Biochemist: The target is a non-specific serine/threonine protein kinase from Tsukamurella.

Target sequence: MNAAVTTAAALLAVRGTLSAELVVDIVGAIADQLDSWATEGLVYGTVQSSEIDVLLDGDVLVAAALTGFPSPPEVLRPTVLMANARYIAPELLRGNPFSPSVDQYSLACTAFELMTGTEPFAAGTVAETMARAGRGVVPAADLPGDLGVVLATALAPDPHDRYESAGEFAAALRRAVWDHHAPG

Starting minibinder: RERLREALRRFFDNIERKRERQFRRYLRRRRDDDDDDDDDDDDVEGLIEPYKQFYDAAMSRFRKTYRALLEQ

Structural biologist: All the structures and changes in binding here are computed predictions, not laboratory measurements.

Biochemist: What happens with the binder edit M59->L?

Structural biologist: M59, on the binder's second helix, rests against target F69. With leucine, predicted affinity is about the same, so the starting design remains the incumbent, the best so far. L59 makes no lasting contact with the target, which suggests that the methionine's contact contributes little.

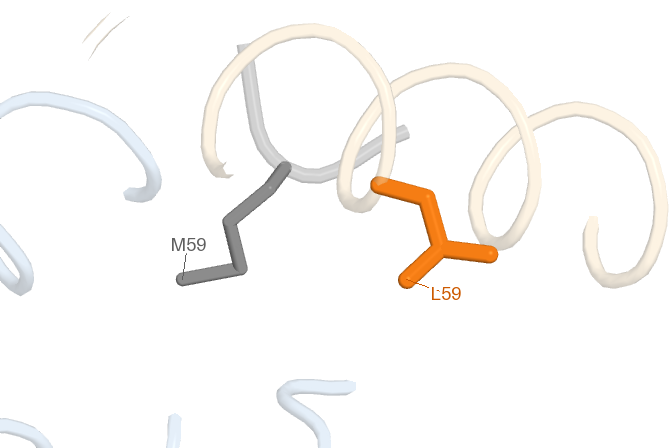
M59->L, with the old binder laid onto the new pose, the old side chain gray and the new one orange; target residues, blue in close-ups, are too distant to be drawn here. These views use one predicted model apiece and draw its polar contacts as dashes; the text follows the consensus of the predictions, so the two can differ.

Biochemist: What about L4->F?

Structural biologist: L4, early in the first helix, touches target V62. The design is predicted to bind about as well as the incumbent, and the edit is not kept. F4 retains V62 and reaches target M1, while binder Y51 meets target F69, but these added contacts bring no evident benefit.

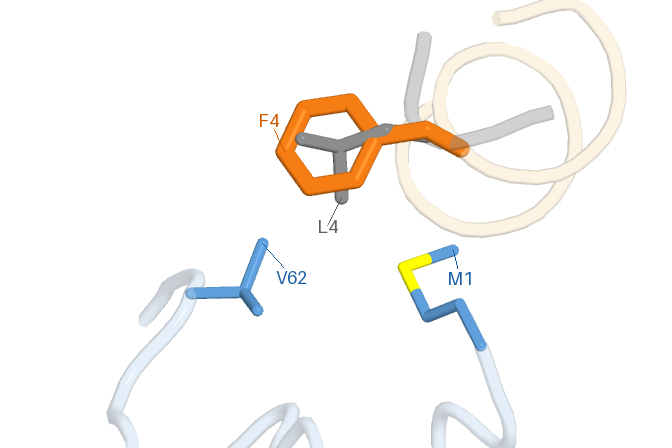
L4->F beside target M1 and V62.

Biochemist: How does M59->V fare?

Structural biologist: This again replaces the methionine lying against target F69. There is no real predicted gain or loss, so the incumbent stays. Valine, like leucine, loses steady contact with the target, another sign that this contact is dispensable.

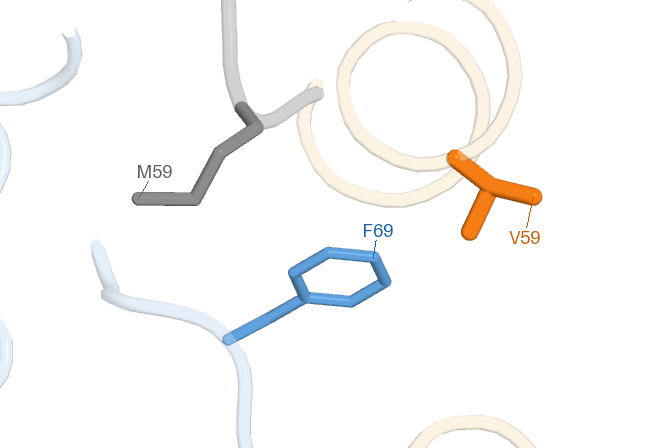
M59->V near target F69, with the old binder laid onto the new pose.

Biochemist: And N14->R?

Structural biologist: N14 sits on the first helix with no consistent partner on the target. The edit is expected to enhance affinity, and this design becomes the incumbent. R14 lies against target V5 and forms a salt bridge with target D53, while binder A7 gains contact with target L55. Arginine probably helps by carrying a positive charge to an acid that the short, neutral asparagine does not engage.

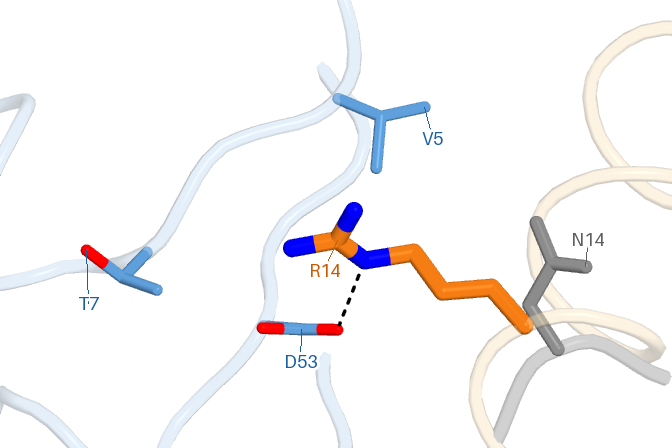
N14->R with target V5, T7 and D53.

Biochemist: What comes of combining F11->W, Q22->Y and R61->S?

Structural biologist: F11, on the first helix, nestles against the target's strands at V5, D53, V54, L55, A63, A64 and A65. Q22, further along, touches target G68 and hydrogen-bonds to the backbone of F69. R61, on the second helix, only grazes target S36. Predicted affinity is lower, and the edits are dropped. The binder cannot be placed reliably, so its new contacts are unknown. Tryptophan may be too bulky for the phenylalanine's site, but either of the other edits could be responsible.

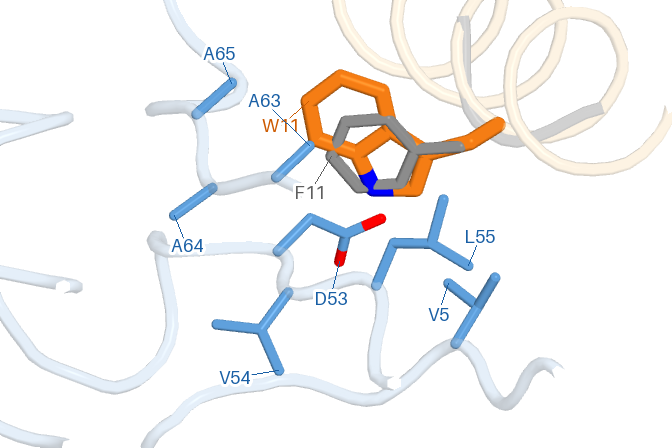
F11->W among target V5, D53 to L55 and A63 to A65.

Biochemist: What about A7->G, F11->L and R14->Q together?

Structural biologist: All are on the first helix. A7 touches target L55, F11 covers that same patch of strands, and R14 meets target V5 and pairs with D53. This design is predicted to bind far worse, so the incumbent stands. There is no trustworthy pose to inspect. Glycine tends to loosen a helix, leucine offers less surface than phenylalanine, and glutamine cannot form a salt bridge, so each could contribute.

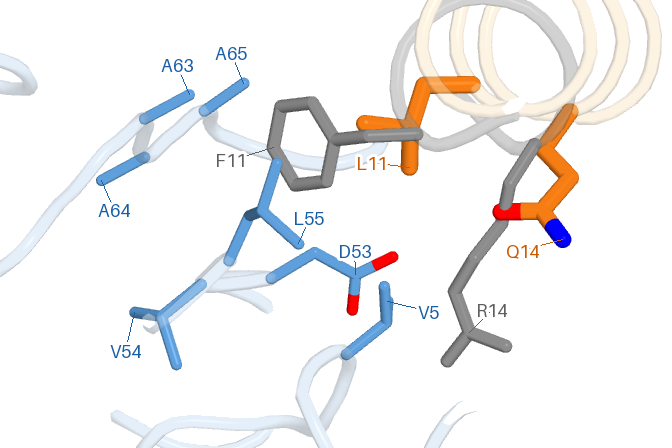
F11->L and R14->Q, laid onto the earlier design's pose, with target V5, D53 to L55 and A63 to A65.

Biochemist: And I15->R with K18->L and M59->I?

Structural biologist: On the first helix, I15 contacts target D53, A65 and T67, while K18 forms a salt bridge with D53 and leans on T67. M59 touches target F69. The result is a large predicted loss, and none of the edits is kept. The binder's placement is uncertain, but losing the lysine's charge pair or crowding the isoleucine's site with arginine could explain it. Position 59 seems a less likely cause, given its tolerance of leucine and valine.

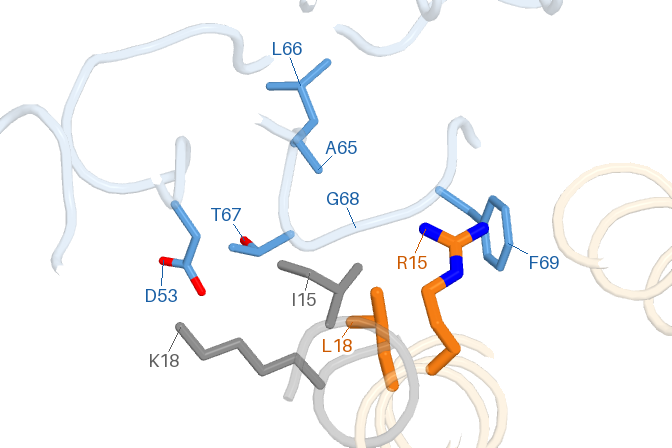
I15->R and K18->L, laid onto the earlier design's pose, with target D53 and A65 to F69.

Biochemist: How does the design with L4->R, Q22->K and D37->A do?

Structural biologist: L4 touches target V62, and Q22 contacts target G68 and the backbone of F69. D37, in the acidic loop between the binder's helices, has no stable target contact. Predicted affinity is far higher, and all three edits pass into the new incumbent.

K22 forms a salt bridge with target E51, hydrogen-bonds to T67 and lies against T67 and F69. R4 touches target M1, and A37 remains unengaged. Elsewhere, binder R19 meets target W37, binder Y26 meets target F69, and the backbone of binder A58 hydrogen-bonds to W37. Binder A7, I15 and F54 lose contact with target L55, T67 and L42, respectively. The new charge pair is an appealing explanation, but the interface shifts broadly and no design isolates any of these edits.

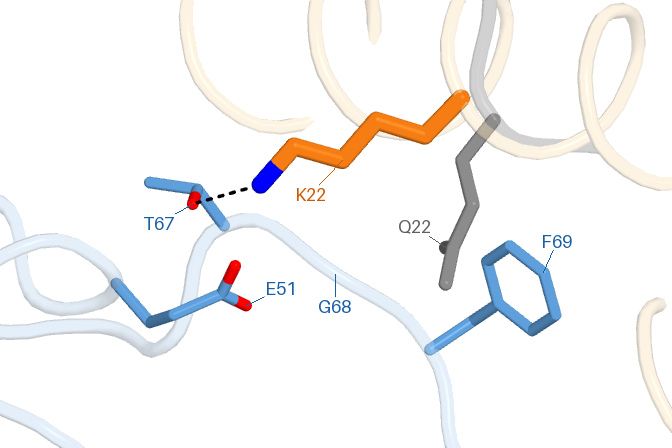
Q22->K with target E51, T67, G68 and F69.

Biochemist: What do L8->W, K22->E and R61->E do together?

Structural biologist: L8, on the first helix, sits against target L55 and V62, and K22 engages target E51, T67 and F69. In this incumbent, R61 lies along target S36, W37 and E40, with a hydrogen bond to T39 and a salt bridge to E40. The combination is expected to reduce affinity greatly and is discarded. No dependable pose emerges. Both charge reversals would put an acid opposite a target acid, so repulsion is plausible, though the bulky tryptophan may also matter.

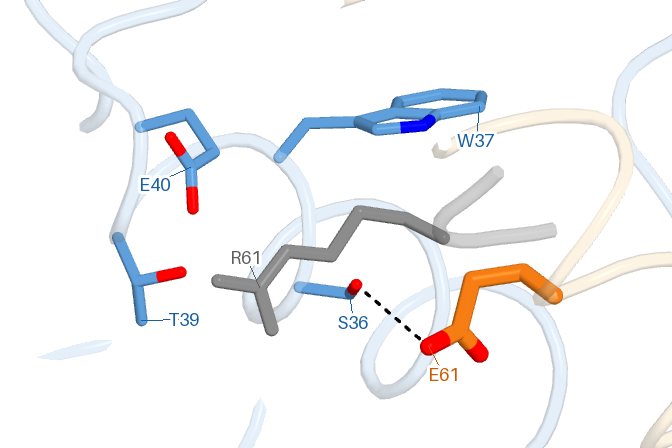
R61->E with target S36, W37, T39 and E40.

Biochemist: What about R19->K?

Structural biologist: R19, on the first helix, touches target W37 and G68 and hydrogen-bonds to the backbone of L66 and G68. The design is predicted to bind better and takes over as incumbent. K19 keeps those hydrogen bonds but gives up the packing. Binder F12 picks up target A63, while binder L8 loses target L55 and binder R14 loses target V5. Lysine's smaller tip may fit this stretch of backbone more easily, although the contacts alone do not explain the gain.

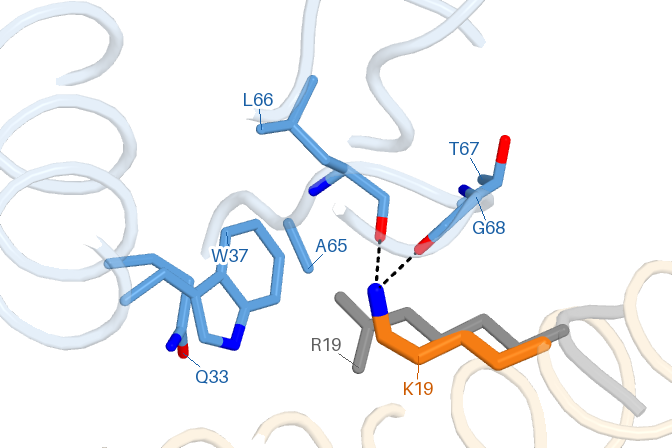
R19->K with target Q33, W37 and A65 to G68.

Biochemist: And L69->E?

Structural biologist: Binder L69, near the end of the second helix, has no regular contact with the target. Predicted affinity is far lower, so leucine stays. The glutamate does not engage the target either. Binder L8 regains target L55, but binder F12 loses target A63, and target W37 loses its hydrogen bond with binder A58 and its packing with binder R61. The effect looks indirect: perhaps leucine helps hold the binder's helices together, and a charge disturbs their arrangement.

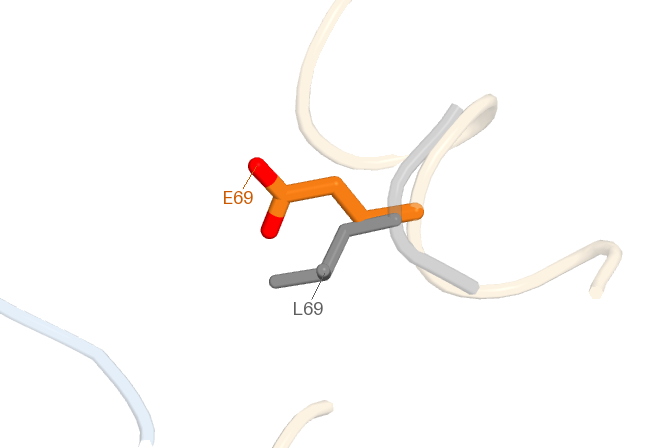
L69->E, with the old binder laid onto the new pose and no target residue near enough to draw.

Biochemist: How does R3->E turn out?

Structural biologist: R3, at the start of the first helix, just brushes target M1. Predicted affinity is essentially unchanged, and the incumbent holds. E3 hydrogen-bonds to the backbone of M1, but a bond between two chain ends, probably mobile and exposed to water, may be worth little.

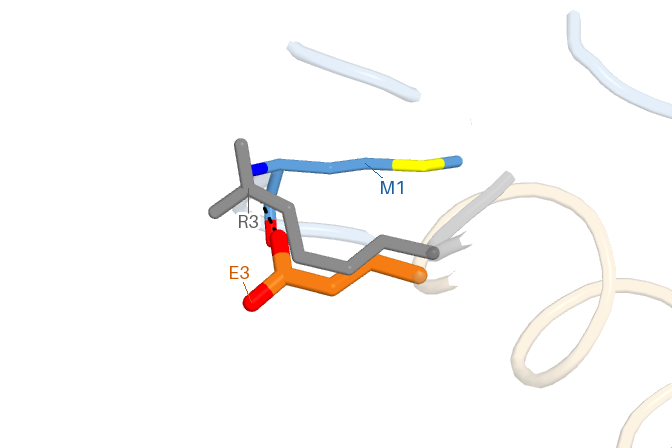
R3->E beside target M1.

Biochemist: What does D39->A do?

Structural biologist: Binder D39 lies in the connecting loop, without a settled target partner. The edit is expected to leave affinity about where it is, and is not carried forward. A39 finds no partner either, so this one loop charge appears to matter little.

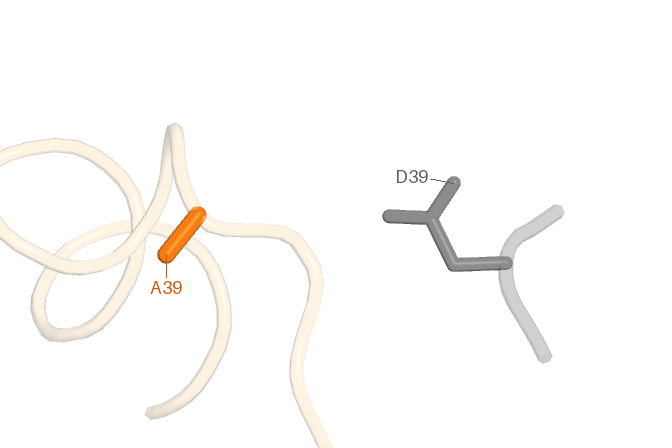
D39->A, with the old binder laid onto the new pose and no target residue within drawing range.

Biochemist: What about F62->S?

Structural biologist: Binder F62, on the second helix, rests on target Q33. Serine brings a large predicted loss, so phenylalanine is retained. S62 has no persistent target contact, and binder R4 loses a contact it has with target V62 in the incumbent, while binder R14 regains target V5. A small polar side chain probably cannot replace the ring's packing against the target helix, and the ring may also support the binder's own fold.

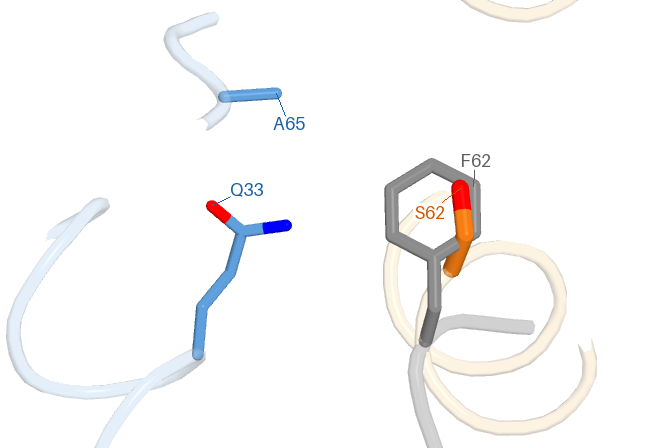
F62->S with target Q33 and A65.

Biochemist: And I15->V?

Structural biologist: I15 now touches target D53 and A65. The design is predicted to bind about equally well, leaving the incumbent in place. V15 keeps A65 and loses D53, which suggests that a smaller branched, nonpolar side chain is enough here.

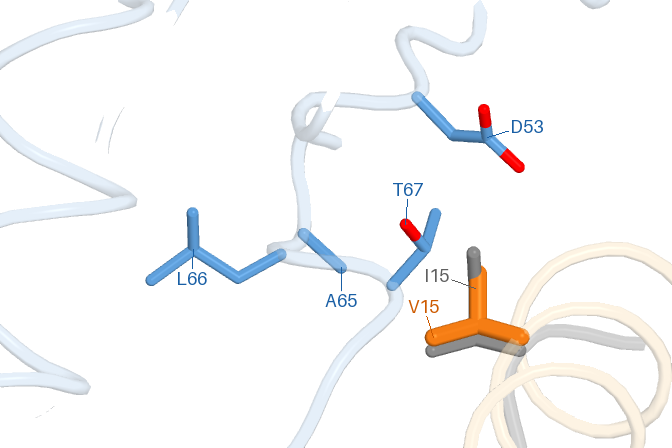
I15->V with target D53, A65, L66 and T67.

Biochemist: Which design is best overall?

Structural biologist: The one carrying L4->R, N14->R, R19->K, Q22->K and D37->A. It is predicted to bind far better than the starting design, and its interface is modelled with confidence.

Final sequence: RERRREALRRFFDRIERKKERKFRRYLRRRRDDDDDADDDDDDVEGLIEPYKQFYDAAMSRFRKTYRALLEQ

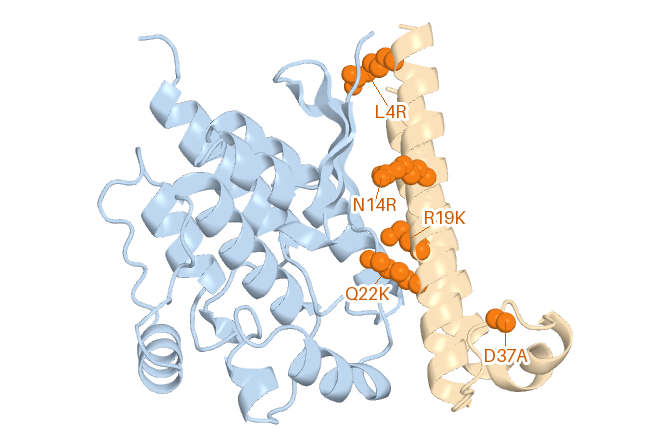
The whole final complex, with the target pale blue, the binder pale orange and the side chains that differ from the start as orange spheres.

Biochemist: So what does this target want from a binder?

Structural biologist: The predictions favor a first helix that combines nonpolar packing with positive charge. Binder F11 covers the target's strands, flanked by binder L8, F12 and I15, where valine also serves. Binder R14 and K18 pair with target D53, and binder K22 with target E51. At binder position 19, facing the backbone of target L66 and G68, lysine is favored over arginine.

The binder's aromatic F23, Y26, F54 and Y55 gather around target F69. Along the target's helix, binder A58 meets W37, binder R61 pairs with E40, and binder F62 lays its ring on Q33. Single edits give the clearest support to binder R14, K19, F62 and L69, whereas the case for F11, K18, K22 and R61 rests on contacts and combined edits.

The predictions argue against placing acids opposite target E40 and E51, trading binder F62 for a small polar residue, or putting an acid at binder L69, even though it lies outside the interface. They also suggest caution in resizing binder F11 or removing the charges that face target D53. The single edits at binder positions 3, 4, 39 and 59 make little predicted difference, so these look like the more forgiving places to vary.